# Side-chain swaps in an antibody Fv against a DUF3862 protein

The target is a DUF3862 domain-containing protein from Gammaproteobacteria.

Target sequence: MKFKNVLFMLSAIMLLSACSKLTKDNYQQLEVGMSEGEVKAILGSADNCSQNIGTLTCVWGDEESKHIKVRFIADAAITFSNNGL

Starting Fv, with heavy chain (HC) and light chain (LC) each numbered sequentially: VH: QVQLVQSGAEVKKPGASVKVSCKASGYSSAPSFINWMRQAPGQGLEWMGWIRPYGGTPTYADKFQGRVTFTLDTSISTAYMELSRLRSDDTAVYYCARTEYSYSDGPSIKTIWGQGTLVTVSS VL: DVVMTQSPLSLPVTLGQPASISCRSSQSFLKSYRSTYIHWYLQKPGQSPQLLIYLASNRASGVPDRFSGSGSGTDFTLKISRVEAEDVGVYYCMQVVEKPYTFGQGTKLEIK

Co-folded model of the target and the binder:
């Protein structure tokens, strides 16, 4: 009856643990001009990326809660911000 | 607003090295890259790689990996490209180019080129 | 490496007439957020290249509005609505989608 609910809760816990790279120390390592690959080496894979006319905006974490956001132009980080770190 | 002035033409023998300088006037804090390109006589343009000002690791096109080195001397606003083990087919005009990004009116790109440096490699 | 193929390689044009230059990539960028990451340069005789169009369709500062660019993914076009004498030179497309960045072979525009 509740066996699948326990498995889903365990899976959710493991996914939240994978987001441990959302830290002030890691955010402070980000530099203007870093490539997507350099940023991903610090933060891991982005959770969501969207584009608008020659720019890419990627979010690590949840945009409505704890997150880091980076905007790229021509594979160079131009701006970055955070919330909840 | 930024101008790039490169060092003068050079004549080298095969096996030597060359170091081309690229001095900028009025460096800005805008996000930027210093690109290096070359153009063999009568031929098209070839990208050699780039370097970020301040703390960046150089990126080299695979063709030049192991022979080219990009460096910066930020105290005199000068970028350098050194190419070693020169061959006759390295004869080209070498360019530095600064690509700047702006986002005050939305995303935009500006590129400023140096005047070029002829490097001739001959026996 | 991405190969950028320009057509034509030689473009004689009558003064005041339109010109069109094609640039085609060896792989499609349509699935990339960088699908418009193509620049166009003009190298006038004896000069360094100068940026005309960035990100497929945006005119660089000081570039006359007779120049326009279009395309995304695979096929890109530079158009000159009315060729003037100062437009003579070699036109290069450049992809900045993936490293190493690569140029087309160049299109030499001449007044016939």
């Amino acid at each position: 009856m509740k066996f699948k609910n326990v498995l889903f809760m365990l899976s959710a816990i493991m996914l939240l643990s994978a987001c441990s790279k959302l830290t002030k120390d890691n955010y402070q390592q980000l530099e203007v001009g870093m490539s997507e690959g350099e940023v991903k080496a610090i933060l891991g894979s982005a959770d969501n990326c969207s584009q608008n006319i020659g720019t890419l905006t990627c979010v690590w974490g949840d945009e409505e809660s704890k997150h880091i956001k980076v905007r790229f132009i021509a594979d160079a980080a131009i701006t970055f911000s955070n919330n909840g770190l | 607003q930024v101008q790039l002035v490169q060092s003068g033409a050079e004549v080298k023998k095969p096996g030597a090295s060359v170091k081309v300088s690229c001095k900028a006037s009025g460096y800005s804090s805008a996000p930027s890259f210093i690109n290096w390109m070359r153009q063999a006589p009568g031929q098209g343009l070839e990208w050699m790689g780039w370097i970020r000002p301040y703390g960046g690791t150089p990126t080299y096109a695979d063709k030049f990996q192991g022979r080219v080195t990009f460096t910066l001397d930020t105290s005199i606003s000068t970028a350098y490209m050194e190419l070693s083990r020169l061959r006759s087919d390295d004869t080209a005009v070498y360019y530095c180019a600064r690509t700047e990004y702006s986002y005050s009116d939305g995303p935009s790109i500006k590129t400023i080129w140096g005047q070029g440096t002829l490097v001739t490699v001959s026996s | 490496d991405v190969v950028m193929t320009q057509s034509p390689l030689s473009l004689p044009v009558t003064l005041g007439q339109p010109a069109s230059i094609s640039c085609r990539s060896s792989q499609s960028f349509l699935k990339s957020y960088r699908s418009t990451y193509i620049h166009w340069y003009l190298q006038k005789p004896g000069q360094s290249p100068q940026l005309l169009i960035y990100l497929a369709s945006n005119r660089a500062s000081g570039v006359p509005d007779r120049f326009s660019g279009s395309g995304s993914g695979t096929d890109f076009t530079l158009k000159i609505s009315r060729v003037e004498a100062e437009d003579v030179g070699v036109y290069y497309c450049m992809q900045v989608v993936e490293k190493p960045y690569t140029f087309g072979q160049g299109t030499k525009l001449e007044i016939k």

All structures and binding changes here come from a computer model's assessment of each variant's interface, not from measurement.

## Round 1: LC Y37M

The CDR-L1 swap LC Y37M leaves predicted binding about the same. The tyrosine lies against target Gly54 and Ala74 and hydrogen-bonds to the backbone of both, while methionine keeps only the packing on Ala74. New contacts from LC Tyr33 and LC Thr36 may offset the loss. The starting design remains the baseline.

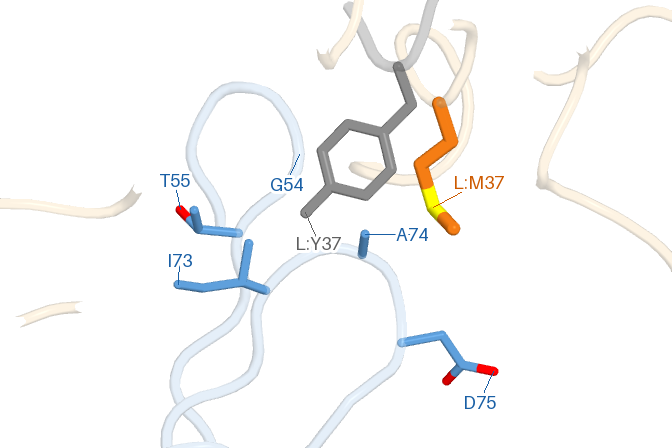
LC Y37M near target Gly54, Ala74 and Asp75, with the old side chain gray, the new one orange and target residues blue. These views use one predicted model apiece and draw its polar contacts as dashes; the discussion ignores those that don't recur across predictions.

## Round 2: LC K31Q and S32Y

With LC K31Q and S32Y, both in CDR-L1, predicted binding is essentially unchanged. Neither residue at LC position 31 engages the target steadily. LC Ser32 grazes target Gln51, and the larger tyrosine reaches target Ile53, yet the added contact brings no net gain. Neither swap is kept.

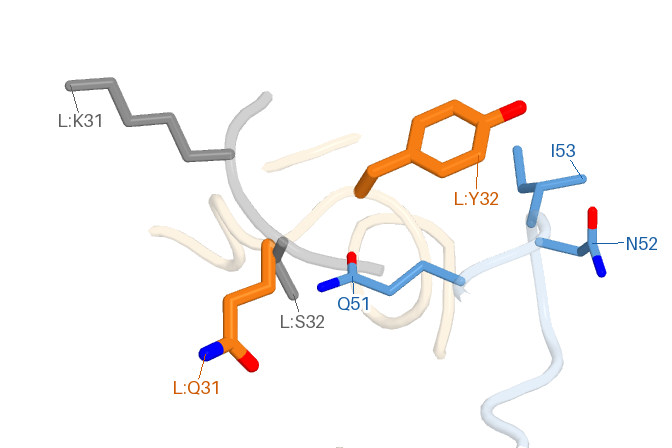
LC S32Y and K31Q with target Gln51, Asn52 and Ile53.

## Round 3: LC K31Q and V96I

Carrying LC K31Q and V96I, the Fv is predicted to bind more tightly and becomes the baseline. LC Gln31 again makes no steady contact. In CDR-L3, isoleucine is one carbon larger than valine and just reaches target Ala74. A snugger fit there is plausible, though neither swap is tested alone.

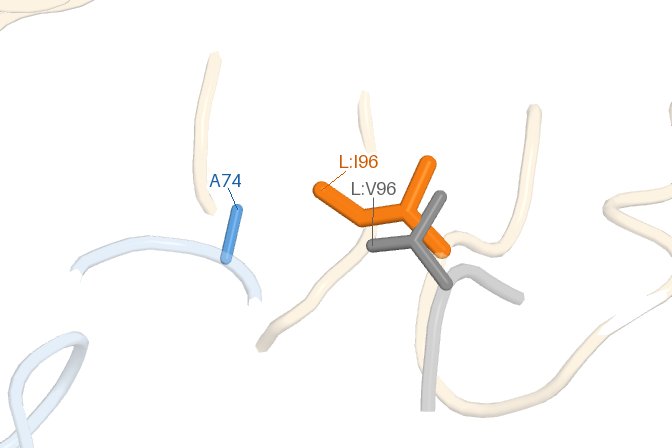
LC V96I beside target Ala74.

## Round 4: HC P31Y, R52N, Y103Q and LC Y37I

Combining HC P31Y, R52N and Y103Q with LC Y37I gives a variant predicted to bind far more weakly, so the baseline stands. The model cannot place it reliably, leaving only the old contacts to reason from.

All four replaced residues touch the target. HC Arg52 forms a salt bridge with target Glu38 and hydrogen-bonds to the backbone of target Gly33. HC Pro31 rests on target Val32, HC Tyr103 covers target Thr55, Arg71 and Ile73, and LC Tyr37 supplies its hydrogen bonds. Short, neutral asparagine cannot reproduce the salt bridge, but any of the swaps could contribute.

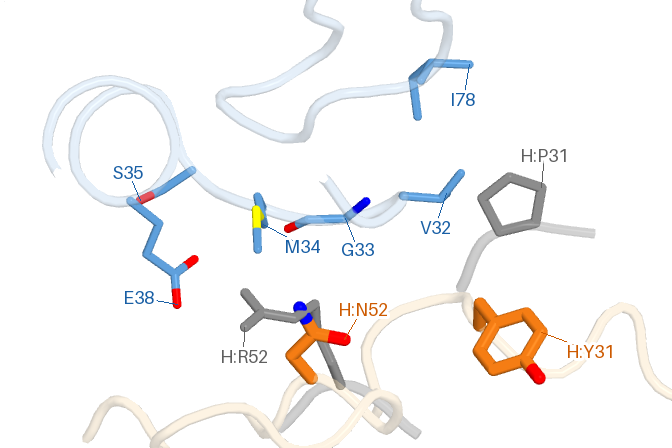
HC R52N and P31Y laid onto the baseline pose, near target Val32, Gly33 and Glu38.

## Round 5: LC S32D and Y33F

The LC S32D and Y33F variant is predicted to bind more weakly and is dropped. Phenylalanine keeps the backbone hydrogen bond to target Gln51, but lacks the hydroxyl that bonds to target Glu36. LC Asp32 finds no steady partner, and LC Arg34 loses its salt bridges to target Glu36 and Asp75. The missing hydroxyl, the added negative charge near an acidic patch, or both may unsettle this network.

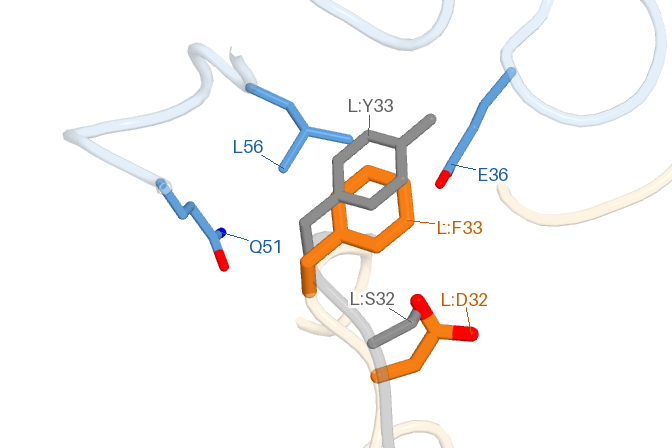
LC Y33F and S32D near target Glu36, Gln51 and Leu56, with the old binder laid onto the new pose.

## Round 6: HC Y103D, P107V and LC Y37A, Y101I

Swapping in HC Y103D and P107V together with LC Y37A and Y101I weakens predicted binding, and none is retained. In the baseline, HC Tyr103 and Pro107 both press on target Thr55 and Ile73, LC Tyr37 bonds to the target backbone, and LC Tyr101 brushes target Ala74. Removing three aromatic rings may leave gaps, but with no dependable structure for the variant, the cause stays open.

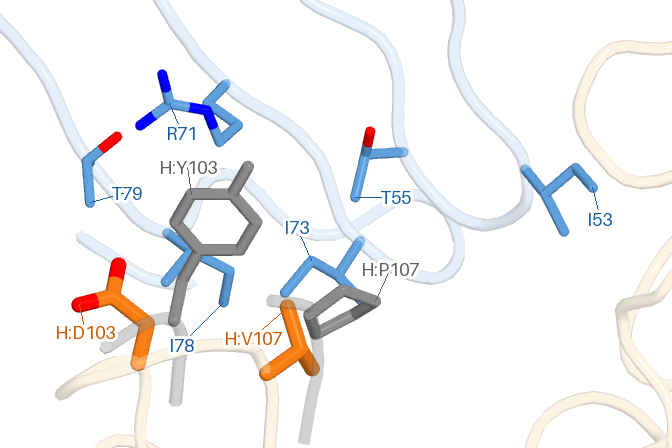
HC Y103D and P107V laid onto the baseline pose, near target Thr55, Arg71 and Ile73.

## Round 7: HC Y101N and LC K99Y

After HC Y101N and LC K99Y, the Fv is predicted to bind far more weakly, and the pair is discarded. HC Tyr101, in CDR-H3, sits on a hydrophobic patch of target Ile73, Ala74 and Ile78, whereas LC Lys99 only skims target Asp75. The variant's placement is uncertain, but a small polar asparagine would probably cover that patch poorly.

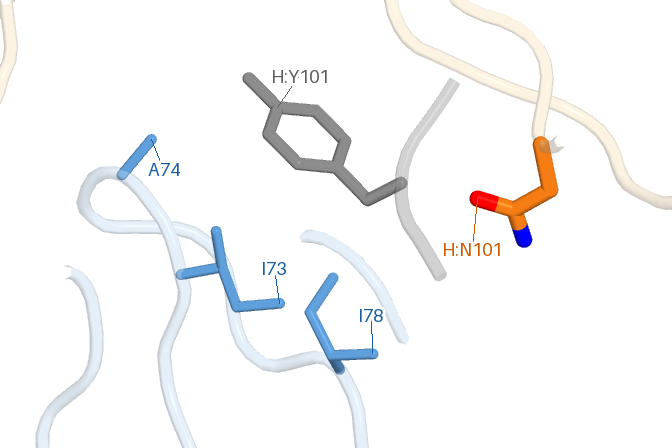
HC Y101N laid onto the baseline pose, with target Ile73, Ala74 and Ile78.

## Round 8: LC K99Y

On its own, LC K99Y makes little difference to predicted binding, so the baseline keeps lysine. Tyrosine turns a marginal contact with target Asp75 into a hydrogen bond, while HC Tyr103 slips off target Ile73. This neutral result points to HC Y101N as the likely source of the loss in round 7.

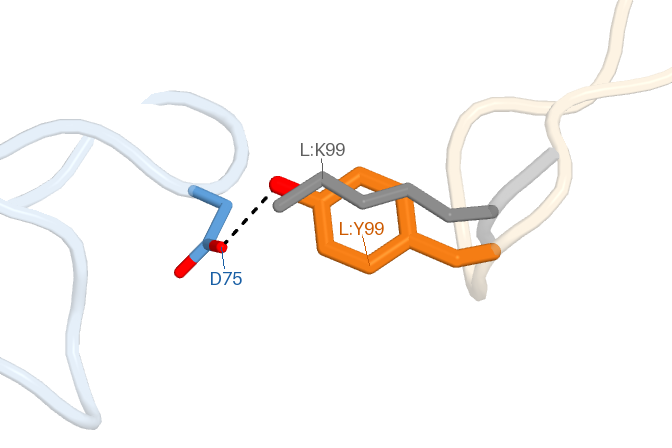
LC K99Y beside target Asp75.

## Round 9: HC P58T, Y103D and LC S32Y, Y37M

The variant with HC P58T and Y103D plus LC S32Y and Y37M is predicted to bind more tightly, and all four swaps enter the baseline. HC Asp103 forms a salt bridge with target Arg71, where tyrosine offers only packing. LC Tyr32 spreads across target Gln51, Asn52 and Ile53. LC Met37 again gives up the hydrogen bonds to the target backbone, and HC position 58 stays off the interface.

The new charge pair is an appealing explanation, since the LC swaps appear in neutral variants earlier. However, HC Y103D is also part of the unsuccessful round 6, so the accompanying swaps matter.

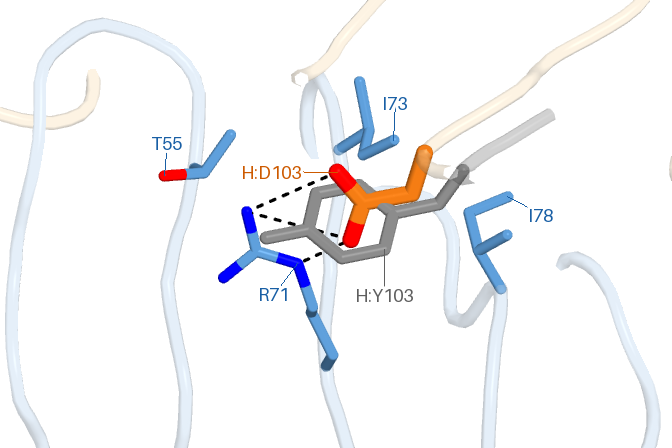
HC Y103D with target Thr55, Arg71, Ile73 and Ile78.

## Round 10: LC A56L

LC A56L, in CDR-L2, tightens predicted binding and is carried forward. Alanine has no steady contact, and leucine only grazes target Ile53. Elsewhere, HC Asp103 gains a hydrogen bond to target Thr79, and two links lost in round 9 return: LC Tyr33 to target Glu36, and LC Arg34 to target Asp75. Although other polar contacts lapse, the leucine may help indirectly by adjusting how the Fv sits.

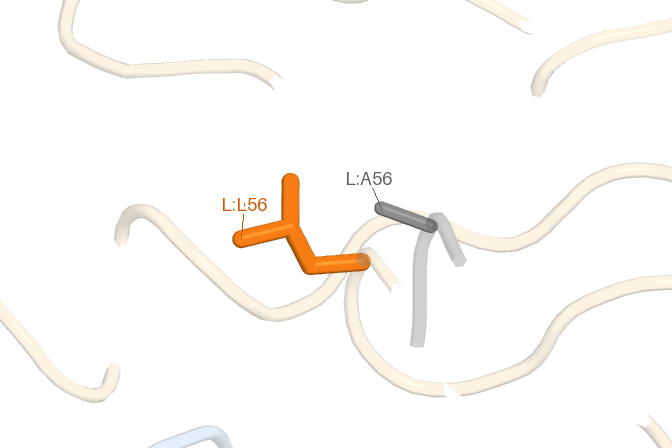
LC A56L, with no target residue close enough to be drawn.

## Round 11: HC P31Y, P107Y and LC Y33T

HC P31Y and P107Y with LC Y33T yield an Fv predicted to bind far more weakly, leaving the baseline in place. No trustworthy pose emerges. Bulky tyrosines may not fit where HC Pro31 meets target Val32 and Ile78, or where HC Pro107 meets target Thr55 and Ile73. Threonine is probably too short to span target Glu36 and Leu56 as LC Tyr33 does. These effects cannot be separated here.

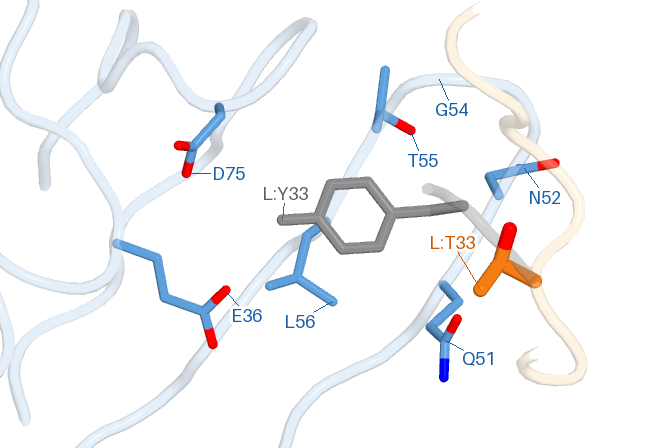
LC Y33T laid onto the baseline pose, near target Glu36, Gln51 and Leu56.

## Round 12: HC T57V, S102Y and T111V

With HC T57V, S102Y and T111V, the design is predicted to bind more tightly and takes over as baseline. Both before and after, HC position 57 lightly touches target Glu38, HC position 102 skims target Ile73, and HC position 111 has no steady partner. The contacts do not explain the gain.

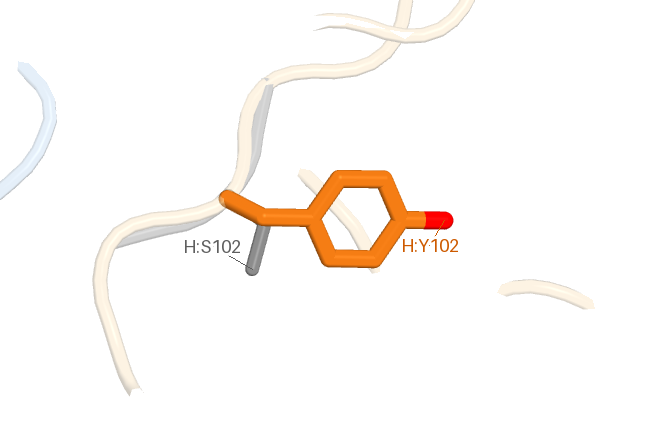
HC S102Y, with no target residue near enough to be shown.

## Round 13: HC R52E and LC L55F

Predicted binding is far weaker with HC R52E and LC L55F, and both are set aside. The Fv adopts a different pose. HC Glu52 meets target Tyr27 instead of Gly33, Met34 and Glu38, and LC position 55 moves from target Gly54 to Ala76 and Ile78. Repulsion between the new glutamate and target Glu38 could disfavor the original pose, though the bulkier phenylalanine may also play a part.

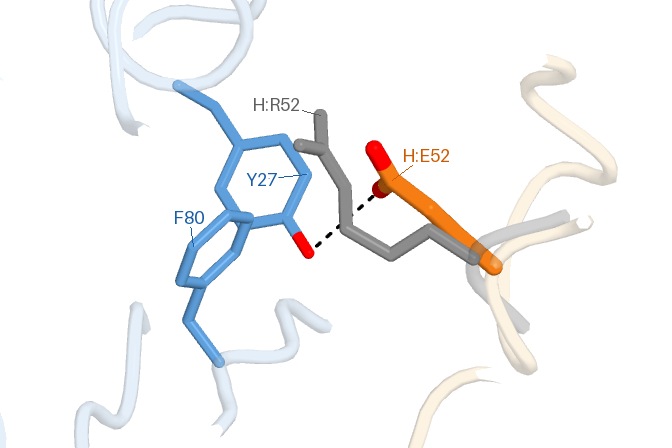
HC R52E near target Tyr27 and Phe80, with the old binder laid onto the new pose.

## Round 14: LC I96M

The single swap LC I96M gives a variant predicted to bind more weakly, so isoleucine stays. Methionine loses the light touch on target Ala74. Together with round 3, this suggests that isoleucine's size and branched shape suit the position, perhaps by supporting nearby loops.

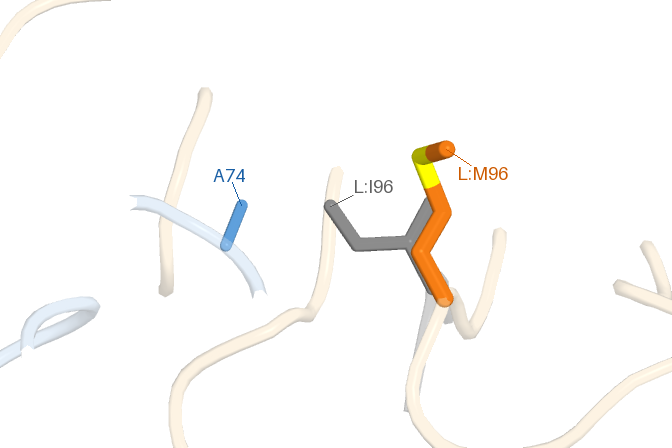
LC I96M beside target Ala74.

## Round 15: HC V57N and LC R34Y

Given HC V57N and LC R34Y, the Fv is predicted to bind far more weakly, and the baseline holds. LC Arg34's salt bridges to target Glu36 and Asp75 give way to a hydrogen bond with Glu36, and LC Tyr33 loses its own bond to that glutamate. HC position 57 trades a faint contact with target Glu38 for one with target Glu31. The lost positive charge seems the likelier cause, although it is not tested alone.

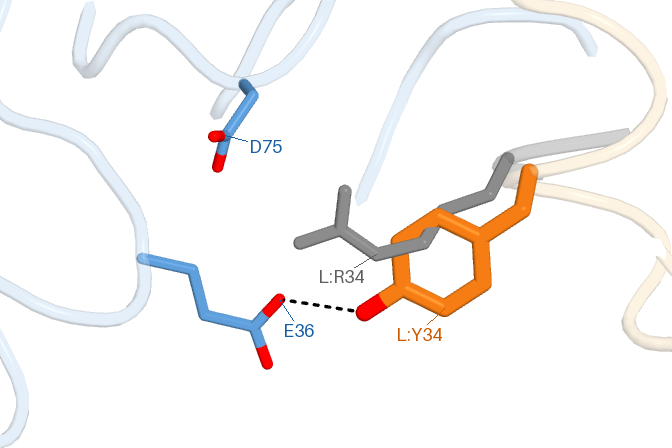
LC R34Y with target Glu36 and Asp75.

## The final design

The best design comes from round 12 and is predicted to bind far more tightly than the start, with a confidently modelled interface. It carries HC T57V, P58T, S102Y, Y103D and T111V, and LC K31Q, S32Y, Y37M, A56L and V96I.

Final sequence: VH: QVQLVQSGAEVKKPGASVKVSCKASGYSSAPSFINWMRQAPGQGLEWMGWIRPYGGVTTYADKFQGRVTFTLDTSISTAYMELSRLRSDDTAVYYCARTEYYDSDGPSIKVIWGQGTLVTVSS VL: DVVMTQSPLSLPVTLGQPASISCRSSQSFLQYYRSTMIHWYLQKPGQSPQLLIYLLSNRASGVPDRFSGSGSGTDFTLKISRVEAEDVGVYYCMQIVEKPYTFGQGTKLEIK

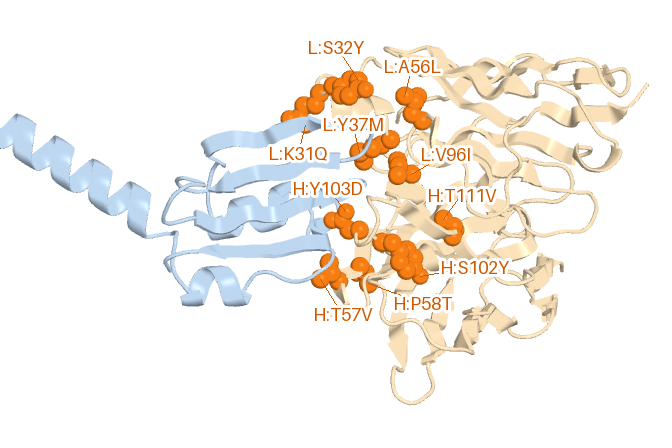
The whole final complex, with the target pale blue, the binder pale orange and side chains that differ from the start as orange spheres.

## What this target wants from a binder

The predictions favor covering the hydrophobic surface around target Ile73, Ala76 and Ile78 with aromatic side chains at HC positions 33 and 101, supported by the nonpolar HC Pro31, Pro107 and Ile109.

Around that surface, they favor complementary charges: HC Arg52 for target Glu38, LC Arg34 for target Glu36 and Asp75, and HC Asp103 for target Arg71. LC Tyr32 and Tyr33 line the target segment from Gln51 to Leu56, with Tyr33 also hydrogen-bonding to target Glu36. At the margins, single swaps support branched hydrophobic residues, LC Leu56 and Ile96, while LC positions 37 and 99 tolerate some change.

The changes to avoid, inferred mostly from combined swaps, are removing or reversing either arginine's charge, shrinking HC Tyr101, stripping the hydroxyl or ring from LC Tyr33, and replacing the contact prolines with bulky rings.